Mutating a minibinder against Pseudomonas invasin

The target is invasin from Pseudomonas, possibly a single domain of it: MNIITLTMQLPEGHQLPEAGRTEVSVLNAAGAQISVSGGQGSNVAPKEPGAQQPWQYRFLVDSKTTRVGEELLVKARVYRADTALFLEAEQAFTWDGGNQHVDIPLSLAPASLAETVQAPAFGS

The starting design is a 67-residue minibinder: GTVYAELGDDSLTVEVDDDGNLSPEYSNDDPYDPDYFFQAQLADDDRLYVYLYDEDGDEIEVIYDLN

The two are predicted to dock like this:
Amino acid sequence: MNIITLTMQLPEGHQLPEAGRTEVSVLNAAGAQISVSGGQGSNVAPKEPGAQQPWQYRFLVDSKTTRVGEELLVKARVYRADTALFLEAEQAFTWDGGNQHVDIPLSLAPASLAETVQAPAFGS
Amino acid sequence: GTVYAELGDDSLTVEVDDDGNLSPEYSNDDPYDPDYFFQAQLADDDRLYVYLYDEDGDEIEVIYDLN
């Protein structure tokens, strides 16, 4: 088995919400969710000793479930305590058959657009 | 199939469909300080690895053979 380490990168000037929720998942080329993690509160991933703000997601892959050269899709979502989507990422990478380290930059979600509901009363 | 794991007040149910897709549902009873983390993944084609972490950072690993 091999270990893939995802380094989740926050947008400049932003921090994880203290009472938020995170979801990180990895999908294979067929769209099956082969790895999933979630956390709530300030501790959204296992902390590493001596790191200032490391947010890493590590998962196992092997040749029985994943082919060398297969494109994997990483999806990440961070929600605030009021359940509003705050940060997101959707990034593909190719498994090279070994241990890998992949940087996953998160982006601010369009929270103002997420509050727009398609309802007859508003018309827009 | 469905797999269930508990650690303290936390519980996790993972459904695995015929295509190997994982659908987790996590529950925590502490509405005032809900601090939890879980991970679930398939490996070895037929094994589900489930990890739960408590508030002290202690880990429970559970391995389910799906065959």

Every structure and binding outcome described here comes from a prediction model, and none has been measured.

1. A40L ranks worse than the starting design. Binder A40 lies in strand 4, where its backbone hydrogen bonds to the backbone of target V36. With leucine, the model finds no reliable binding arrangement. Strand pairing holds two chains close together, so the larger side chain may not fit where a methyl group does. The starting design remains the current lead.

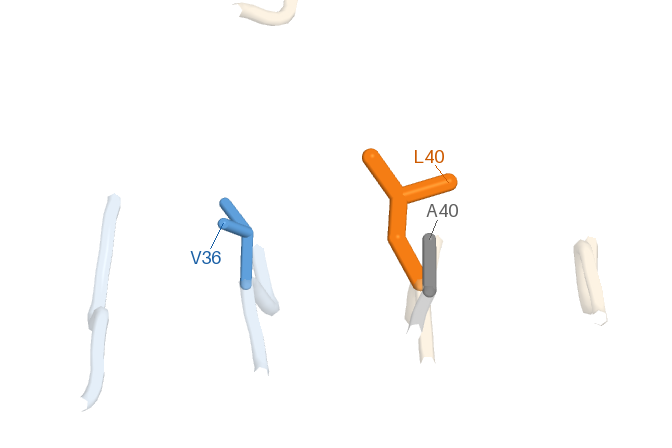
A40L beside target V36, with the old side chain in gray, the new one in orange and target residues in blue. Throughout, dashed lines are the polar contacts of just the one model drawn; the text goes by what most predictions agree on, which may be fewer bonds.

2. Q39Y is computed to be unfavorable. Binder Q39, also in strand 4, rests against target S37 and Y57 and hydrogen bonds to the backbone of target R58. The tyrosine variant cannot be placed confidently on the target. A rigid ring probably cannot reproduce the way a flexible glutamine lies along this surface while delivering its amide to the backbone.

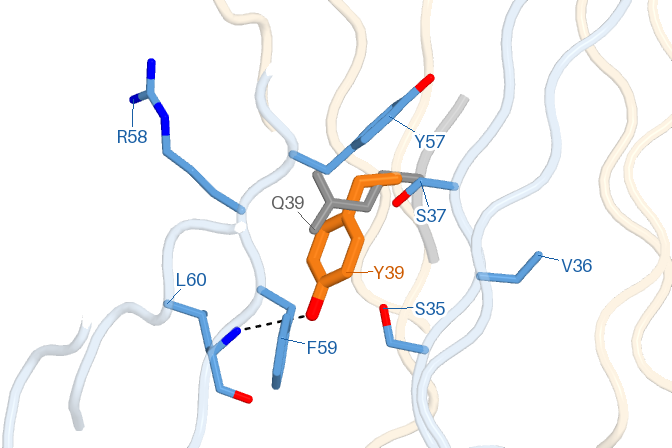
Q39Y with target S37, Y57, R58 and their neighbors.

3. The A43K variant is expected to be a weaker binder. Binder A43 sits in the loop after strand 4 and touches target M1. Lysine leaves the pose uncertain, so there are no new contacts to interpret. One possibility is that its charge is poorly accommodated beside the nonpolar methionine side chain.

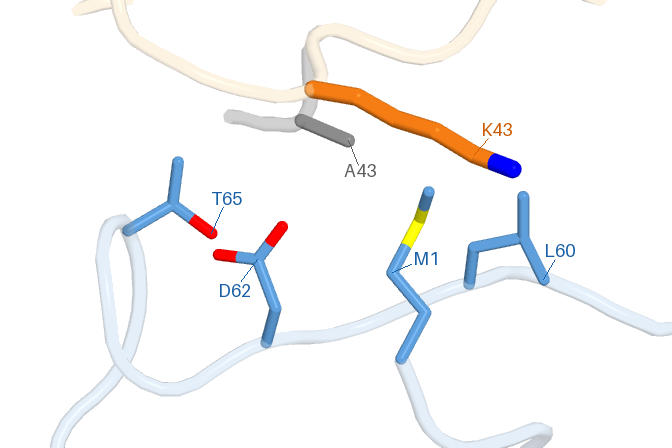
A43K overlaid on the earlier pose, with target M1, L60, D62 and T65.

4. Q39N ranks worse. Asparagine keeps the amide of glutamine but is shorter by a methylene, and no dependable complex emerges. It plausibly cannot reach the backbone of target R58 while also lying against target S37 and Y57. Together with Q39Y, this suggests that the position is sensitive to both length and shape.

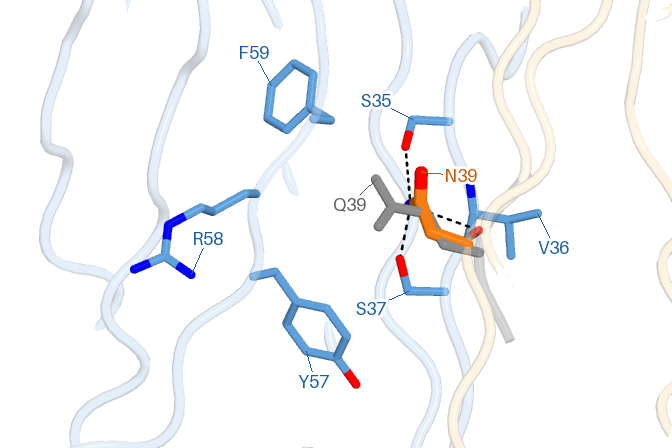
Q39N among target S37, Y57, R58 and nearby residues.

5. N21S is computed to be favorable. In binder strand 3, N21 contacts target A32 and Q33 and hydrogen bonds to the Q33 backbone. Serine preserves that bond and the contact with A32, but no longer presses against Q33. A compact hydroxyl may make the same bond with less crowding, although no added contact explains the gain. This variant becomes the current lead.

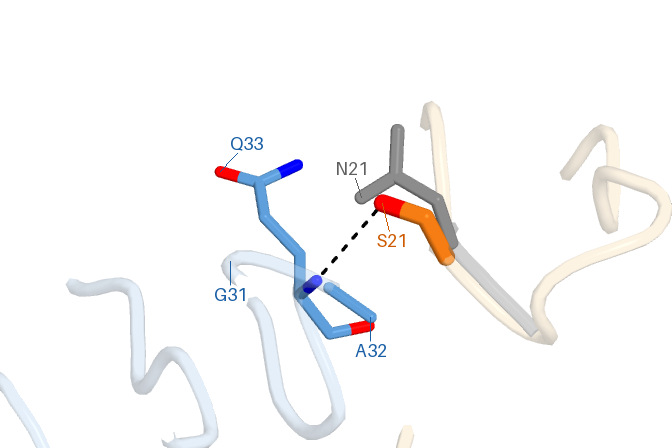
N21S next to target G31, A32 and Q33.

6. F37H ranks about level with the current lead. The phenylalanine, in binder strand 4, lies against target S37 and G38, whereas histidine only grazes those residues and target G39 and N43. Since looser contact costs little, close packing by this ring seems dispensable in this design. F37 is retained.

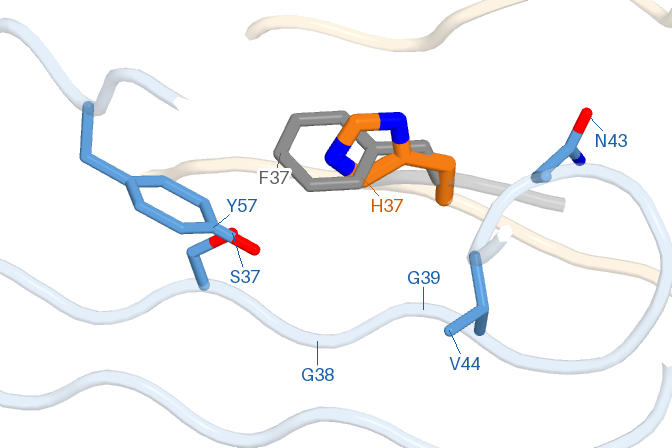
F37H with target S37, G38, G39, N43 and their surroundings.

7. With Q41L, the design is expected to be a weaker binder. Q41, in binder strand 4, contacts target S35, F59 and L60 and hydrogen bonds to the L60 backbone. Leucine keeps only the S35 contact. Elsewhere, binder L22 loses target V36 and binder Q39 loses target Y57. Hydrophobic neighbors make leucine look reasonable here, but it cannot hydrogen bond through its side chain, and that bond appears to help seat the strand.

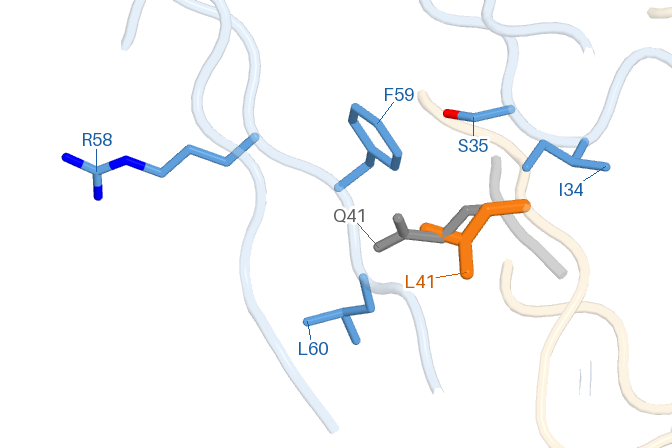
Q41L near target S35, F59 and L60.

8. Q41L+Y49Q ranks far worse. Besides removing the amide at position 41, it replaces the tyrosine in binder strand 5 that leans on target L60, and the model no longer settles on a pose. Q41L alone is less damaging on the same lead, which suggests that Y49 provides useful support, at least once Q41 is gone. Both mutations take an interaction away from target L60.

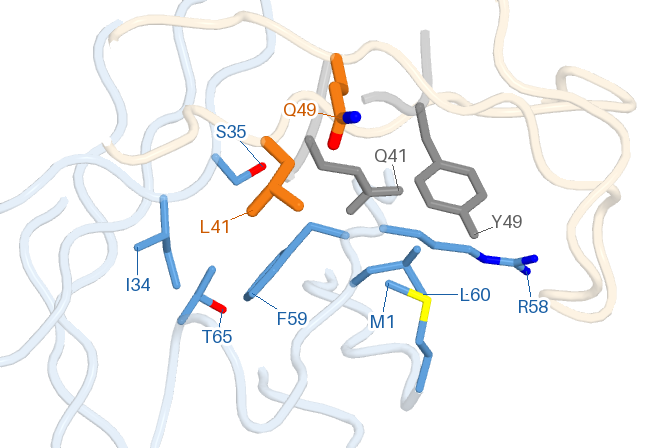
Q41L+Y49Q with target M1, S35, F59, L60 and nearby residues.

9. E55D is computed to be roughly neutral. Binder E55 is a loop residue that only brushes target K47, and the shorter aspartate has no consistent contact with the target. Opposite charges can attract, but this pair seems too loosely engaged to matter. The current lead is unchanged.

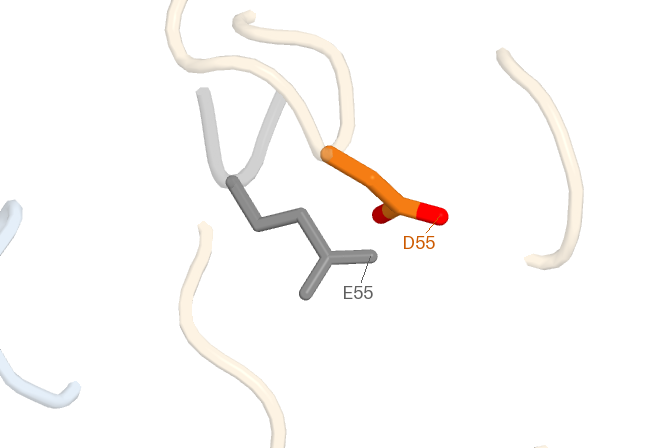
E55D, with the old binder overlaid on the new pose and no target residue close enough to draw.

10. Y53R is expected to be a much stronger binder. Y53, in binder strand 5, makes no lasting contact with the target, while arginine lies against target N43 and hydrogen bonds to it. Binder D35 also gains hydrogen bonds to N43, including to its backbone, and binder P34 gains contact with target Q40. Binder D44 gives up its backbone hydrogen bond to target D62. The long reach and hydrogen bond donors of arginine appear to draw the target loop around N43 into the interface. Y53R joins N21S in the current lead.

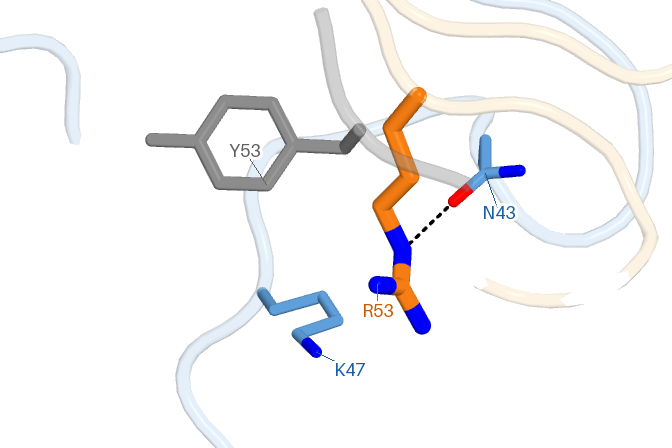
Y53R with target N43 and K47.

11. Q41N+E55Q ranks better. Binder N41 keeps the glutamine's contacts with target S35, F59 and L60, and now hydrogen bonds to the backbone of target I34 as well as that of L60. Binder Q55, like the glutamate before it, only skims target N43. Binder A43 gains contact with target L60 and a backbone hydrogen bond to target T65, and binder Y36 gains target G38. Meanwhile, binder D35 loses target S42 and binder F38 loses target V36. An amide bridging neighboring target strands is an appealing explanation, but neither mutation is tested alone, so the credit belongs to the pair. Both are carried forward.

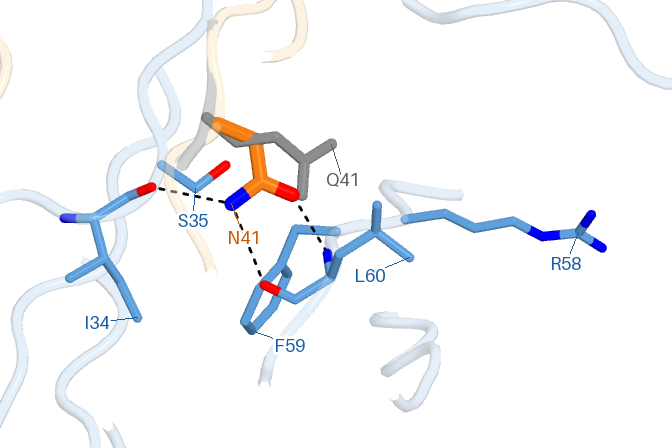
Q41N with target I34, S35, F59 and L60.

12. Q39W is computed to be unfavorable. Tryptophan still hydrogen bonds to the backbone of target R58, adds a bond to target S35, and rests on target F59 and L60 instead of S37 and Y57. Binder F37 picks up target Y57, but binder Y36 loses target G38 and binder R53 loses its hydrogen bond to target N43. The bulky ring may shift the binder enough to offset its local gains. Like tyrosine and asparagine, it seems unable to match the fit of glutamine.

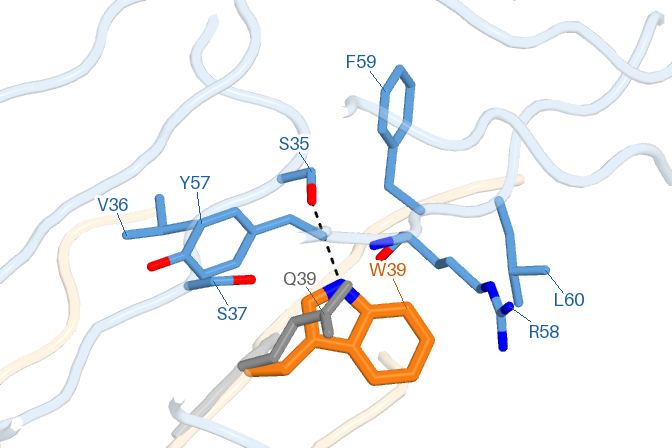
Q39W among target S35, S37, Y57, R58, F59 and L60.

13. The Y36H variant ranks worse. In binder strand 4, Y36 covers target G38, G39 and Q40 and pairs with the Q40 backbone. Histidine makes only glancing contact with this stretch, and the pairing disappears. Binder L22, F37 and Q39 lose target V36, V44 and Y57, respectively. New contacts from binder Y32 to target A19 and A81, and from binder F37 to target Y57, do not compensate. Glycines leave a flat, exposed backbone, which the larger tyrosine ring probably covers better.

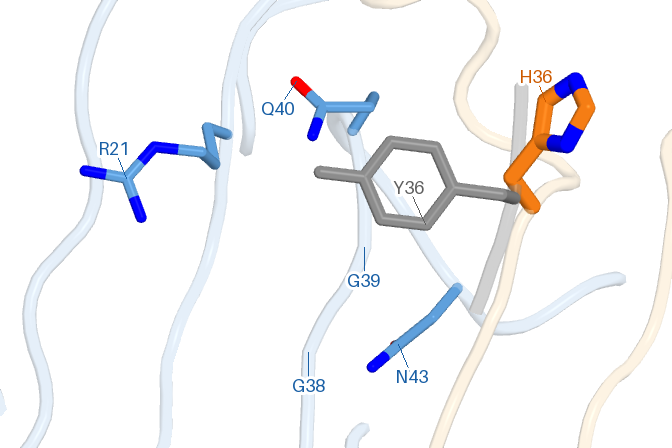
Y36H beside target G38, G39, Q40 and their neighbors.

14. L22A is expected to be a much weaker binder. L22, in binder strand 3, hydrogen bonds through its backbone to target Q33 and sets its side chain against target V36. Alanine could in principle make the same backbone bonds, yet the variant has no trustworthy pose. The leucine side chain therefore seems important, whether for covering V36 or for holding this part of the binder in shape.

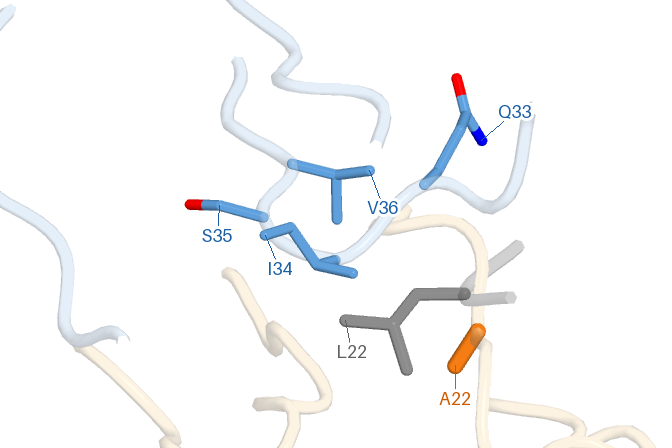
L22A overlaid on the earlier pose, with target Q33, I34, S35 and V36.

15. R47P ranks far worse. Binder R47, in strand 5, has only marginal contact with target M1, so lost contacts hardly explain why the model can no longer place the binder. Proline lacks a backbone NH and restricts backbone geometry. It likely distorts the binder's own sheet, which also carries the target-binding strand 4.

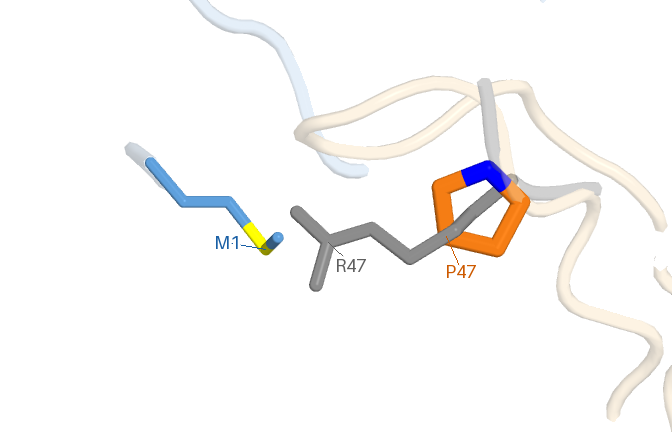
R47P near target M1.

16. S21R+N41L is computed to be strongly unfavorable, and the variant has no convincing pose. Arginine replaces the small binder serine that bonds to the backbone of target Q33, while leucine removes the amide that links the backbones of target I34 and L60. Leucine at position 41 is already unfavorable in an earlier lead, and arginine may crowd target A32, but their separate effects cannot be read from this variant.

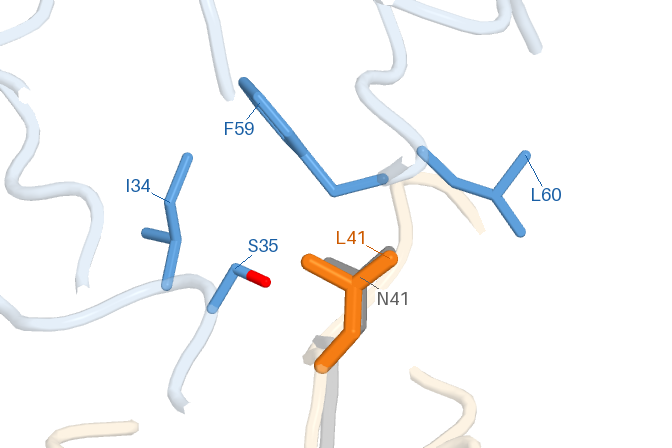
N41L overlaid on the earlier pose, with target I34, S35, F59 and L60.

17. L22Y ranks far worse. With tyrosine, the prediction no longer supports a definite complex, so neither the bonds to target Q33 nor the contact with target V36 can be confirmed. Both shrinking and enlarging this binder residue are costly. That points to a snug space suited to a medium-sized aliphatic side chain.

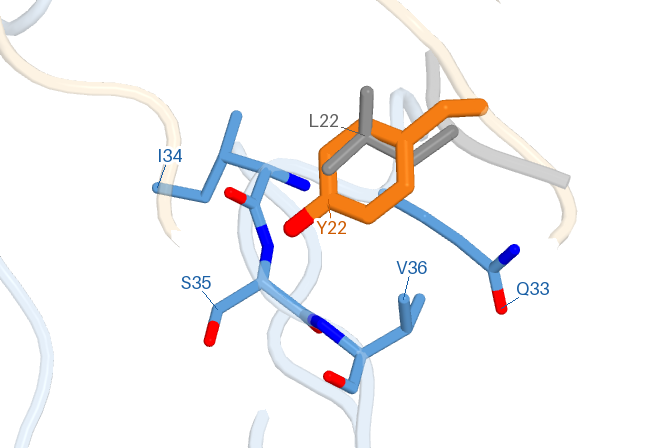
L22Y overlaid on the earlier pose, with target Q33, I34, S35 and V36.

18. A43L is expected to bind about as well as the current lead. Here binder A43 touches target L60 and V61, and its backbone hydrogen bonds to target T65. Leucine instead contacts target M1 and L60. Binder L22 trades target V36 for I34, binder D35 bonds to the backbone of target S42, and target Y57 passes from binder Q39 to F37, while binder Y36 loses target G38. These exchanges apparently balance, and A43 stays. Lysine's charge may thus be more troublesome than its bulk, though A43K is tested on a different lead.

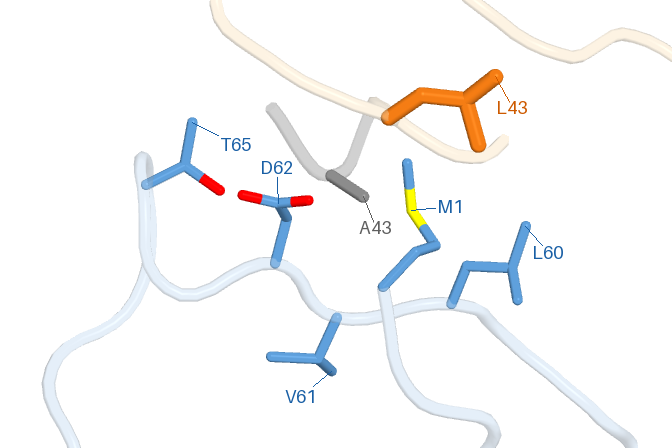
A43L with target M1, L60, V61, D62 and T65.

19. F38K is computed to be highly unfavorable. Binder F38, in the middle of strand 4, lies over target S37 and G38 and pairs with the G38 backbone. The lysine variant yields no credible binding arrangement. A flexible, charged chain is probably a poor replacement for a flat ring on this surface, and the ring may also stabilize the binder's fold. F38 is kept.

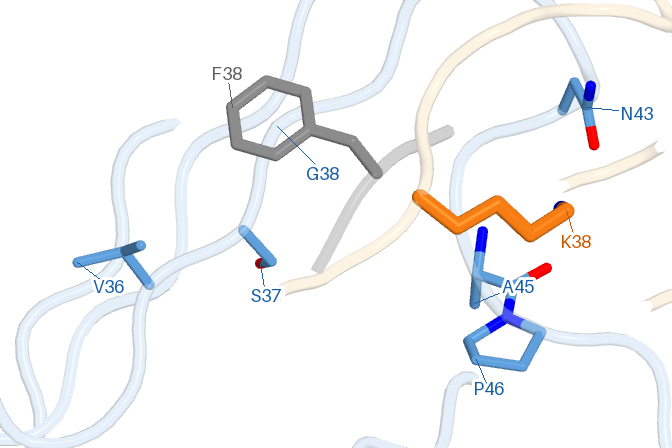
F38K overlaid on the earlier pose, with target S37, G38 and surrounding residues.

The best design overall comes from variant 11 and carries N21S+Q41N+Y53R+E55Q. It ranks far better than the starting design, and its interface is predicted with confidence.

Its sequence is: GTVYAELGDDSLTVEVDDDGSLSPEYSNDDPYDPDYFFQANLADDDRLYVYLRDQDGDEIEVIYDLN

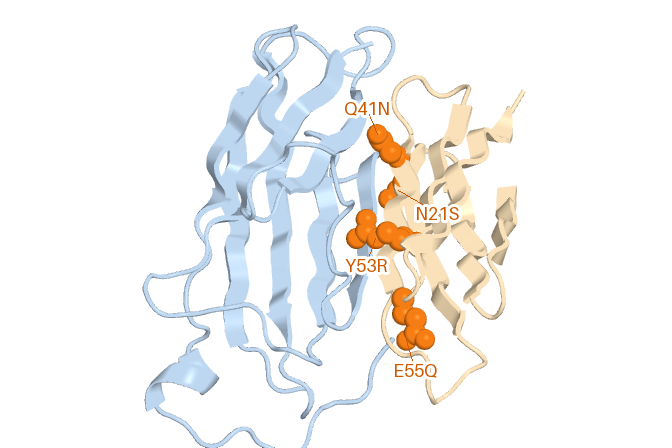
The final complex, with the target in pale blue, the binder in pale orange and side chains that differ from the start as orange spheres.

The predictions favor a binder that pairs backbone to backbone with the target strand running from I34 to Q40. Binder Y36, F38, A40 and L42 pair with target Q40, G38, V36 and I34, respectively, and binder L22 extends the pairing to target Q33. Along this stretch, the favored side chains are large aromatics at binder positions 36 and 38 over the target's glycines, a small residue at 40, and leucine at 22 against target V36.

The predictions also favor polar side chains of the right length to reach the target's backbone: serine at binder position 21 for target Q33, glutamine at 39 for target R58, and an amide at 41 for target L60. Asparagine at 41 also reaches target I34, though its benefit is seen only together with E55Q. Arginine at binder position 53 gives the largest predicted gain and engages target N43, A45 and P46. At the other end, binder Y49 rests on target M1 and L60, and binder D46 forms a salt bridge with target K64, whose value is untested.

The substitutions tried at binder positions 37 and 55, and leucine at 43, are tolerated. The predictions argue against leucine at 40 or 41, a much smaller or larger residue at 22, a shorter or aromatic residue at 39, histidine at 36, lysine at 38 or 43, and proline at 47 within the binder's sheet.